# Side-chain requirements of a minibinder against a DUF1857 family protein

The target was a DUF1857 family protein from Hyphomicrobiales.

Target sequence: MTAEIHVRYSPDDEWLGQLVATVKSGTFSGTSSAWFDRQAVKDGFINTRREFPISAASPPVIQGGFWDRDRKGILEQCHLRIAVRPYNVRGELLVVVDLATESRTNPDRDQQQSVTVRFLTEYGNLDTFAAEFEQVLDGQRERATLLGSKT

Starting binder sequence: MKDILTIEVDGVKFEVNAGDPESVEKVLKKIREEFSKTNKHNWQLIYLVRKRLKRILRALKRKLRRQQ

This is the structural model for those sequences.
Amino acid sequence: MTAEIHVRYSPDDEWLGQLVATVKSGTFSGTSSAWFDRQAVKDGFINTRREFPISAASPPVIQGGFWDRDRKGILEQCHLRIAVRPYNVRGELLVVVDLATESRTNPDRDQQQSVTVRFLTEYGNLDTFAAEFEQVLDGQRERATLLGSKT
Amino acid sequence: MKDILTIEVDGVKFEVNAGDPESVEKVLKKIREEFSKTNKHNWQLIYLVRKRLKRILRALKRKLRRQQ
């Protein structure tokens, strides 16, 4: 069984839109969404991962949700995060996916659903995903898929 | 008619005359300029504020067209 992520994008306009991510790995699965600046996703994840090799100190990441109003850079409630970092010297990459439902009040956070999935992938799969994902953000493709390594 | 609204989004305040389409368009531009600087904003909140302002603008434009 191979882990996989699917992403799709619903634009509001040329600037903002909603990413919807679904992950499945064995019996663990989840879906969630967050709003993003479209160009910032391109700059922060798609273009950053084109650097070779990928840096563990500054890995490509997509993350979104409710940011802390007073403390800049603090993601108070994460709804969607996909990060990719080096795993070993053989060129395997670790993908970490955090998906969670939205909670608008503090008492309701006790009822928040979430899933975290971790799986290995390889540069070829990541390159395919990045190409598909750029097409999704540009409105030329409905869905992009990142496949995990078989094993 | 003056209909001044103070809108706060993601810690930033804007004033808009909801009865003046030029004022609404100007504030929509200011919001875009303010929040294009980083990628760490409550984008859903910004979207909702923009949606409200766009609705106001559409209503104003319909009112002006009917008066022709």

All structures and binding outcomes described here were predicted computationally, and none was measured.

## 1. Candidate G11D/W43L/Q44W/I46F

In the binder's second helix, Trp43 lay against target Trp15, Leu16, Trp35, Phe36 and Asp37, Gln44 against target Trp35, and Ile46 against target Trp15. Loop residue Gly11 grazed target Arg69. In simulations, the G11D/W43L/Q44W/I46F variant was predicted to bind less favorably than the starting design. No reliable pose emerged, leaving the cause unresolved.

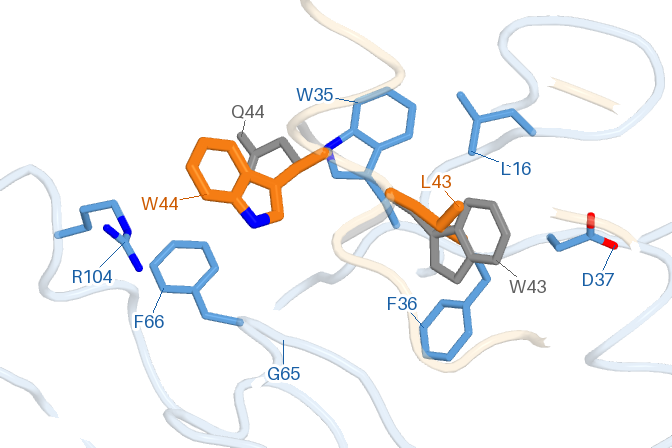
W43L and Q44W, with old side chains in gray, new ones in orange and target residues, including Leu16, Trp35 and Phe36, in blue. The close-ups each come from a single predicted structure, whose polar contacts are dashed; some don't hold up in repeat predictions, and the text doesn't count them.

## 2. Candidate S36V/Y47D

Binder Ser36, in a loop, brushed target Trp15, while Tyr47, in the second helix, rested on target Asp12 and Trp35. When S36V/Y47D was introduced, the predicted complex was weaker and its geometry uncertain. A carboxylate beside target Asp12 may have been repelled, although neither mutation was tested alone.

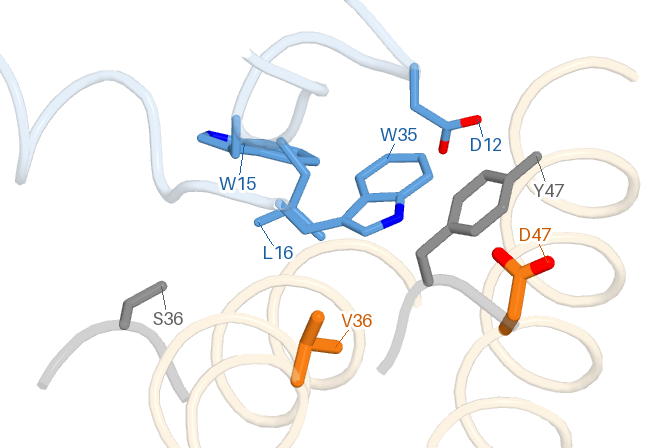
Y47D and S36V with target Asp12, Trp15, Leu16 and Trp35.

## 3. Candidate E8L/I31L/R32H/Y47F

Binder Glu8, in the first strand, formed a salt bridge with target Arg69. From the first helix, Arg32 contacted target Trp15 and Ile31 just reached it, while Tyr47 met target Asp12 and Trp35. E8L/I31L/R32H/Y47F was predicted to reduce affinity, so the starting sequence remained the working design. Without a dependable pose, the loss could not be traced to any contact.

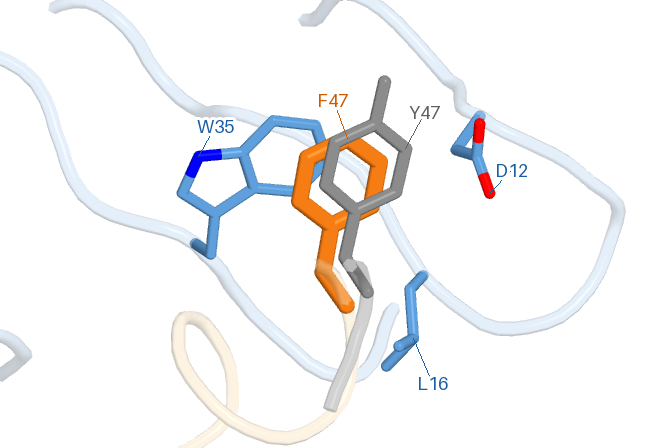
Y47F beside target Asp12, Leu16 and Trp35.

## 4. Candidate K40E/Q44D

Binder loop residue Lys40 leaned on target Trp67, and Gln44 on target Trp35. The K40E/Q44D variant was modelled to bind more favorably than the working design and replaced it.

Both tryptophan contacts persisted. Glu40 added a hydrogen bond to the backbone of target Gly73, and Asp44 a salt bridge to target Arg104, although binder Arg50 lost its bridge to target Asp12. The new polar contacts probably outweighed that loss.

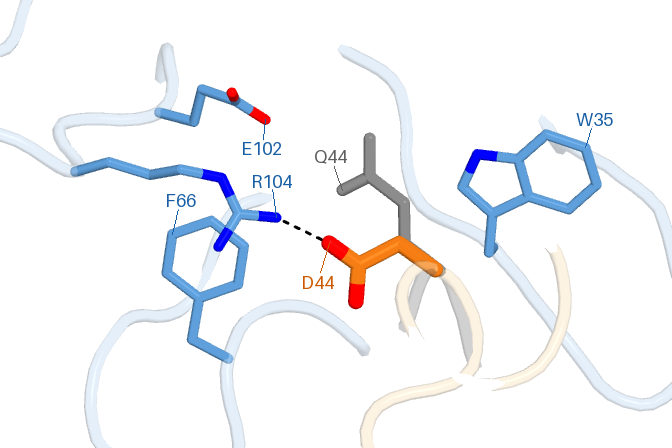
Q44D among target Trp35, Phe66, Glu102 and Arg104.

## 5. Candidate W43M/L45D/Y47A/K51R

Along the binder's second helix, Trp43 and Tyr47 covered the surface around target Trp35, Leu45 skimmed target Arg104, and Lys51 had no stable partner. With W43M/L45D/Y47A/K51R, the computed complex was tighter, and all four mutations were carried forward.

Met43 fitted against target Leu16, Trp35 and Phe36, Ala47 touched target Trp35, and Asp45 only grazed target Arg69. Arg51 formed a salt bridge with target Asp12 as binder Lys54 lost its own, and binder Ile31 and Ser36 settled onto target Trp15. Removing two large rings may have allowed closer seating, but individual contributions could not be separated.

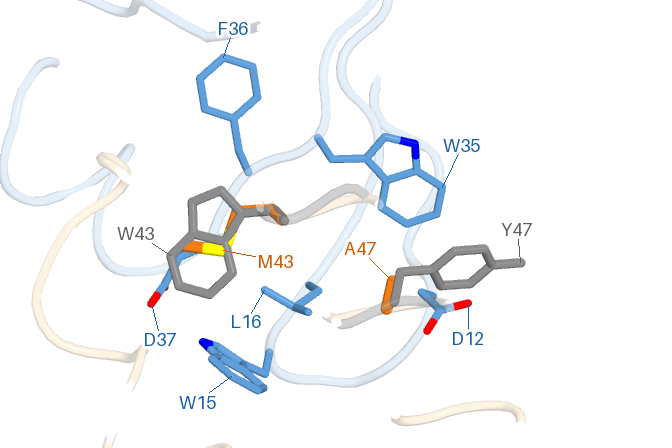
W43M and Y47A facing target Asp12, Leu16, Trp35 and Phe36.

## 6. Candidate E40W

Binder Glu40 now rested against target Trp67 and Gly73. Compared with the working design, E40W was predicted to lower affinity. The indole kept both contacts, and binder Arg51 gained one with target Trp35, so packing did not explain the decline. Loss of the negative charge was one possible cause.

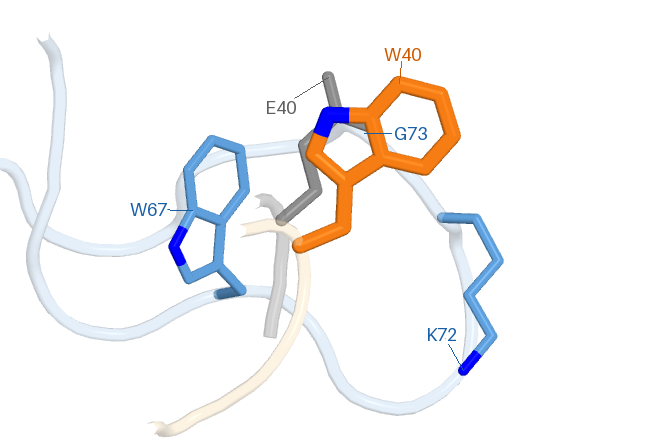
E40W near target Trp67, Lys72 and Gly73.

## 7. Candidate E40Y

E40Y placed a phenol where binder Glu40 met target Trp67 and Gly73. This variant was computed to bind less favorably than the working design. Tyr40 retained both neighbors and binder Asn42 gained target Phe66, but binder Ile31, Asn42 and Met43 lost packing against target Trp15, Trp67 and Phe36, respectively. A bulky, neutral ring appeared to suit this loop position less well than an acid.

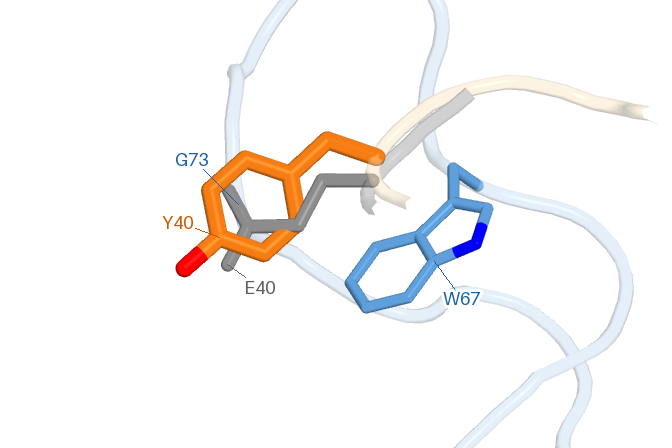
E40Y beside target Trp67 and Gly73.

## 8. Candidate R32K/E40D

Binder Arg32 formed a salt bridge with target Glu14 and lay on target Trp15, while Glu40 contacted target Trp67 and Gly73. When R32K/E40D was introduced, predicted binding was about the same, and the working design was kept. Lys32 reproduced the arginine's interactions, whereas Asp40 reached only target Trp67. With both charges conserved, the contact with target Gly73 seemed dispensable.

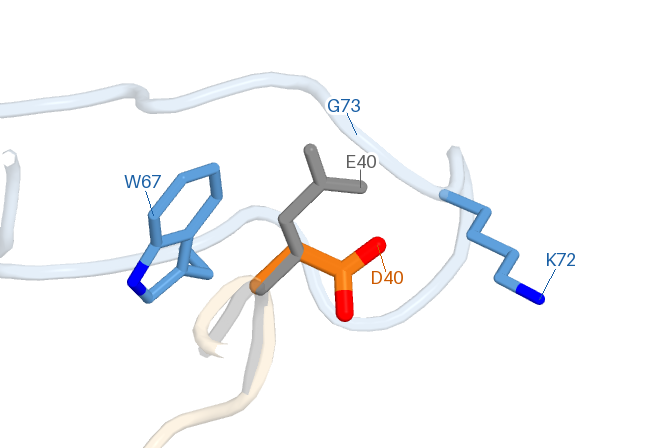
E40D with target Trp67, Lys72 and Gly73.

## 9. Candidate D10Y/S36R/T38K/D44I

In the binder's loops, Asp10 brushed target Arg69, Ser36 sat on target Trp15, and Thr38 skirted target Asp37 and Ala40. Asp44 engaged target Trp35 and Arg104. D10Y/S36R/T38K/D44I was predicted to reduce affinity sharply, and the binder could not be placed reliably. Isoleucine cannot form a salt bridge with target Arg104, which may have contributed, as may the larger loop side chains.

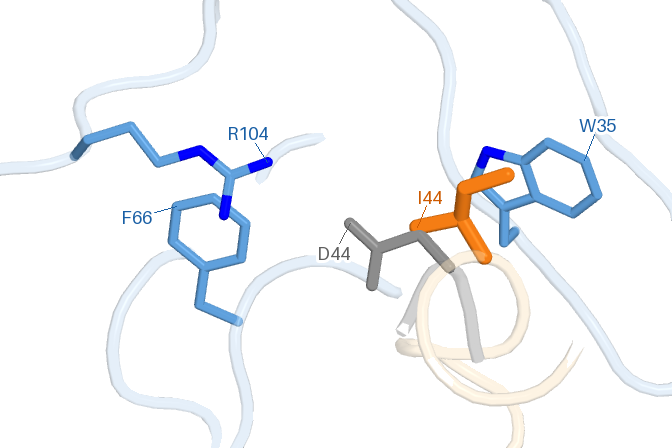
D44I near target Trp35, Phe66 and Arg104, with the variant superimposed on the earlier design's pose.

## 10. Candidate R32M

R32M removed the charge from binder Arg32, which contacted target Glu14 and Trp15. The variant was modelled to bind about as favorably as the working design, and it was not adopted. Met32 gave up the salt bridge but still lay on target Trp15, suggesting that the charge pair contributed little.

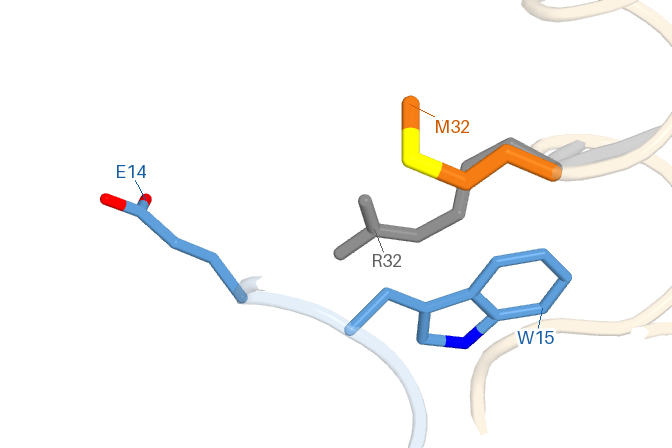
R32M beside target Glu14 and Trp15.

## 11. Candidate R50Y

Arg50, in the binder's second helix, formed a salt bridge with target Asp13 and rested on target Trp15. When R50Y was introduced, the predicted complex was much tighter, and this candidate became the working design.

Tyr50 hydrogen-bonded to target Asp13 and packed against target Trp15 and Leu16. Binder Ser36 exchanged packing for a hydrogen bond to target Trp15, and the backbone of binder His41 bonded to target Trp67, although binder Asn42 and Met43 shed some packing. Tyrosine probably suited this mixed site by offering a ring to the nonpolar residues and a hydroxyl to the acid.

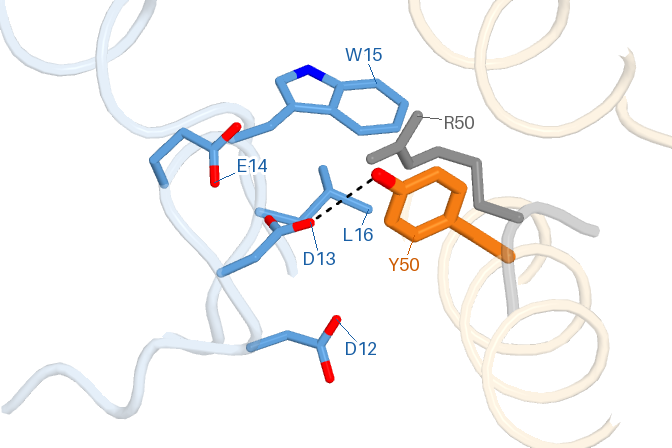
R50Y among target Asp13, Trp15 and Leu16.

## 12. Candidate Y50F

Y50F deleted only the hydroxyl of binder Tyr50, which contacted target Asp13, Trp15 and Leu16. Relative to the working design, it was predicted to reduce affinity greatly. Phe50 still touched target Asp13 and Trp15 but lost the hydrogen bond and the contact with target Leu16. The hydrogen bonds from binder Ser36 and His41 also disappeared. The hydroxyl therefore seemed to position the ring, and perhaps the wider interface.

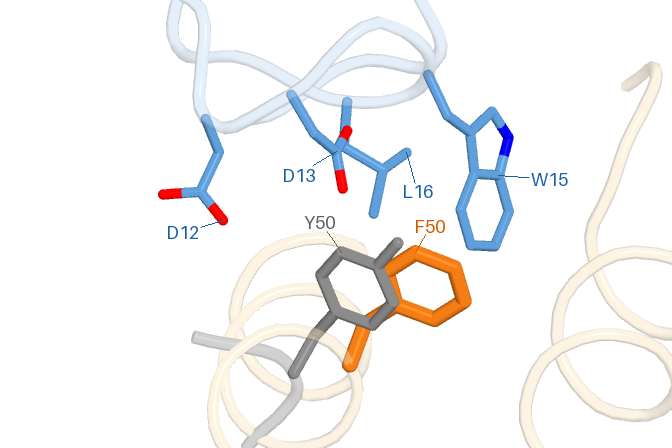
Y50F with target Asp12, Asp13, Trp15 and Leu16.

## 13. Candidate R32V/M43L/D44Y/D45E

In the working design, Arg32 contacted target Glu14 and Trp15, and Met43 target Trp35 and Asp37. Asp44 hydrogen-bonded to the backbone of target Trp35, close to the like charge of target Glu102, while Asp45 now held the salt bridge to target Arg104. In simulations, the R32V/M43L/D44Y/D45E variant was predicted to bind far less favorably.

Val32 still met target Trp15, and Leu43 and Tyr44 target Trp35, but Glu45 found no lasting partner. Both salt bridges and the backbone bond were gone. Since R32M had been tolerated, the polar contacts lost at binder positions 44 and 45 were the likelier cause.

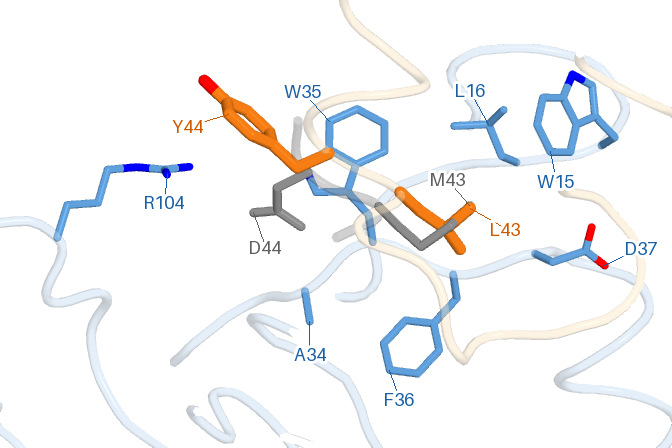
M43L and D44Y near target Trp35, Phe36, Asp37 and Arg104.

## 14. Candidate E40V/D45N/Y50Q/R51H

Binder Glu40 touched target Trp67, Asp45 paired with target Arg104, Tyr50 engaged target Asp13, Trp15 and Leu16, and Arg51 spanned target Asp12 and Trp35. With E40V/D45N/Y50Q/R51H, the computed complex was much weaker.

Val40 still met target Trp67, but Asn45 made no stable contact. Gln50 kept the hydrogen bond to target Asp13 without reaching target Leu16, and His51 hydrogen-bonded to target Asp12 in place of a salt bridge. Hydrogen bonds apparently could not make up for the combined loss of ring and charges.

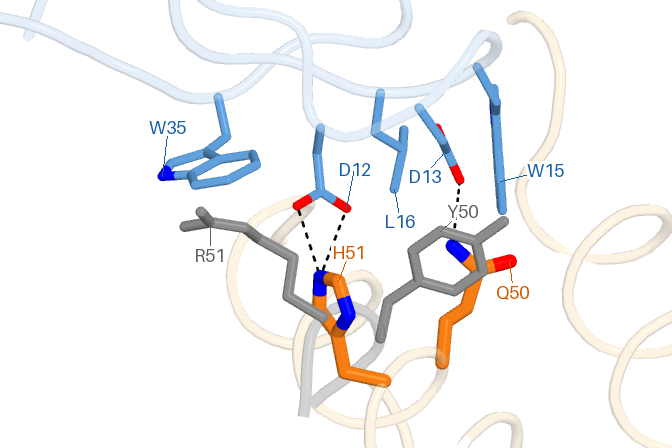
Y50Q and R51H with target Asp12, Asp13, Trp15, Leu16 and Trp35.

## 15. Candidate N42Y/R51N

Binder loop residue Asn42 lay against target Phe66 and hydrogen-bonded to the backbone of target Trp67, while Arg51 engaged target Asp12 and Trp35. N42Y/R51N was predicted to cause a large drop in affinity. Tyr42 merely rested on target Trp67, and Asn51 scarcely reached the arginine's partners. Binder Asp45 also lost its bridge to target Arg104. Either mutation could have been responsible, since each removed a polar interaction.

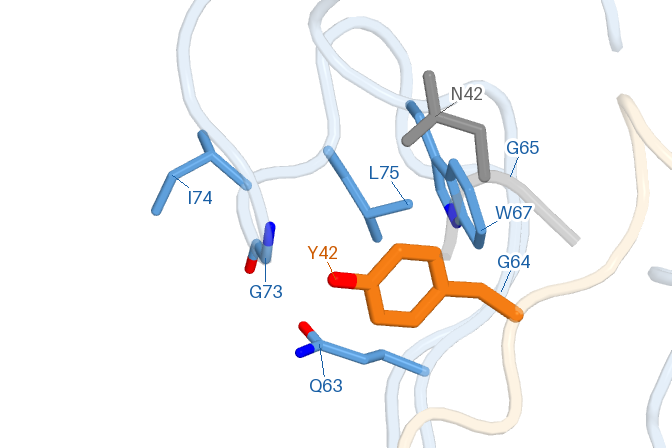
N42Y near target Gln63, Gly65 and Trp67, with the old binder superimposed on the new pose.

## 16. Candidate R32K/E40D/A47Y/A59I

Binder Arg32 contacted target Glu14 and Trp15, Glu40 target Trp67, and Ala47 target Trp35. Ala59, further along the second helix, had no persistent contact. From the simulations, the R32K/E40D/A47Y/A59I variant was expected to bind far less favorably than the working design.

Lys32 and Asp40 kept their partners, and Ile59 gained none. Tyr47 reached target Asp12, Leu16 and Trp35, while binder Tyr50 and Arg51 lost packing against target Leu16 and Asp12, respectively. Because R32K/E40D had earlier been neutral, crowding by Tyr47 was plausible, although an effect of A59I could not be excluded.

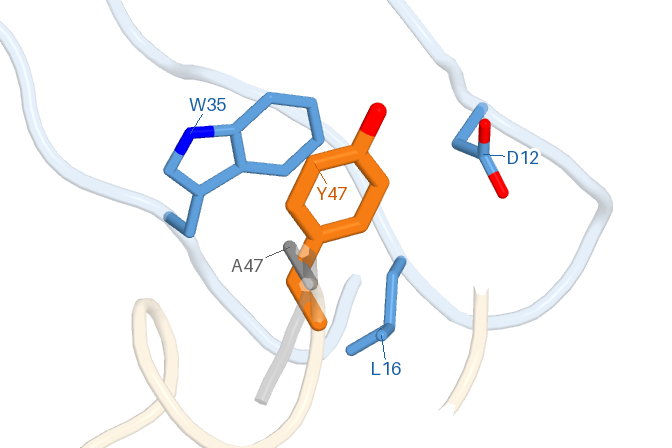
A47Y beside target Asp12, Leu16 and Trp35.

## The final design and the target's preferences

Candidate 11 was the best overall. It carried K40E/W43M/Q44D/L45D/Y47A/R50Y/K51R and was predicted to bind far more favorably than the starting design, through a confidently modelled interface.

Final binder sequence: MKDILTIEVDGVKFEVNAGDPESVEKVLKKIREEFSKTNEHNMDDIALVYRRLKRILRALKRKLRRQQ

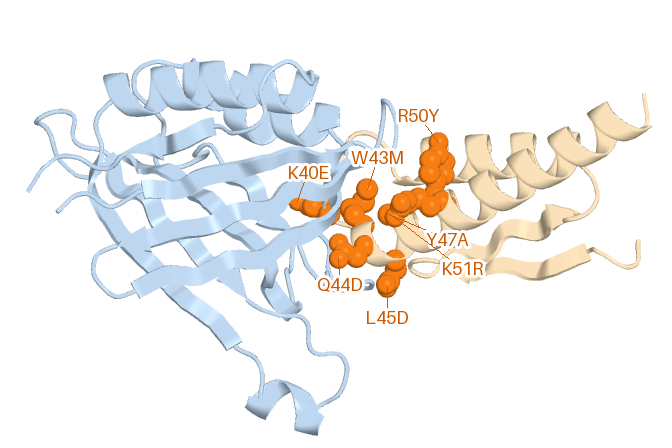
The final complex, with the target in pale blue, the binder in pale orange and side chains that differ from the start as orange spheres.

The predictions most clearly favored tyrosine at binder position 50, with its ring against target Trp15 and Leu16 and its hydroxyl bonded to target Asp13. They also preferred an acid to an aromatic residue at position 40, beside target Trp67. Position 32 accepted arginine, lysine or methionine, all long chains able to lie on target Trp15, which binder Ile31 and Phe35 also contacted.

The remaining preferences rested on combined mutations and were less certain. Around target Trp35, the models favored a flexible Met43, a small Ala47 and an Asp44 able to bond to the target backbone. Binder Asp45 complemented target Arg104, binder Arg51 and Lys54 faced the acidic patch of target Asp12 and Asp13, and binder Asn39 and Asn42 tied the loop to the target backbone. The predictions argued against removing the hydroxyl at position 50 or placing a ring at 40 and, more tentatively, against rings at 42, 44 or 47 and short, neutral side chains at 51.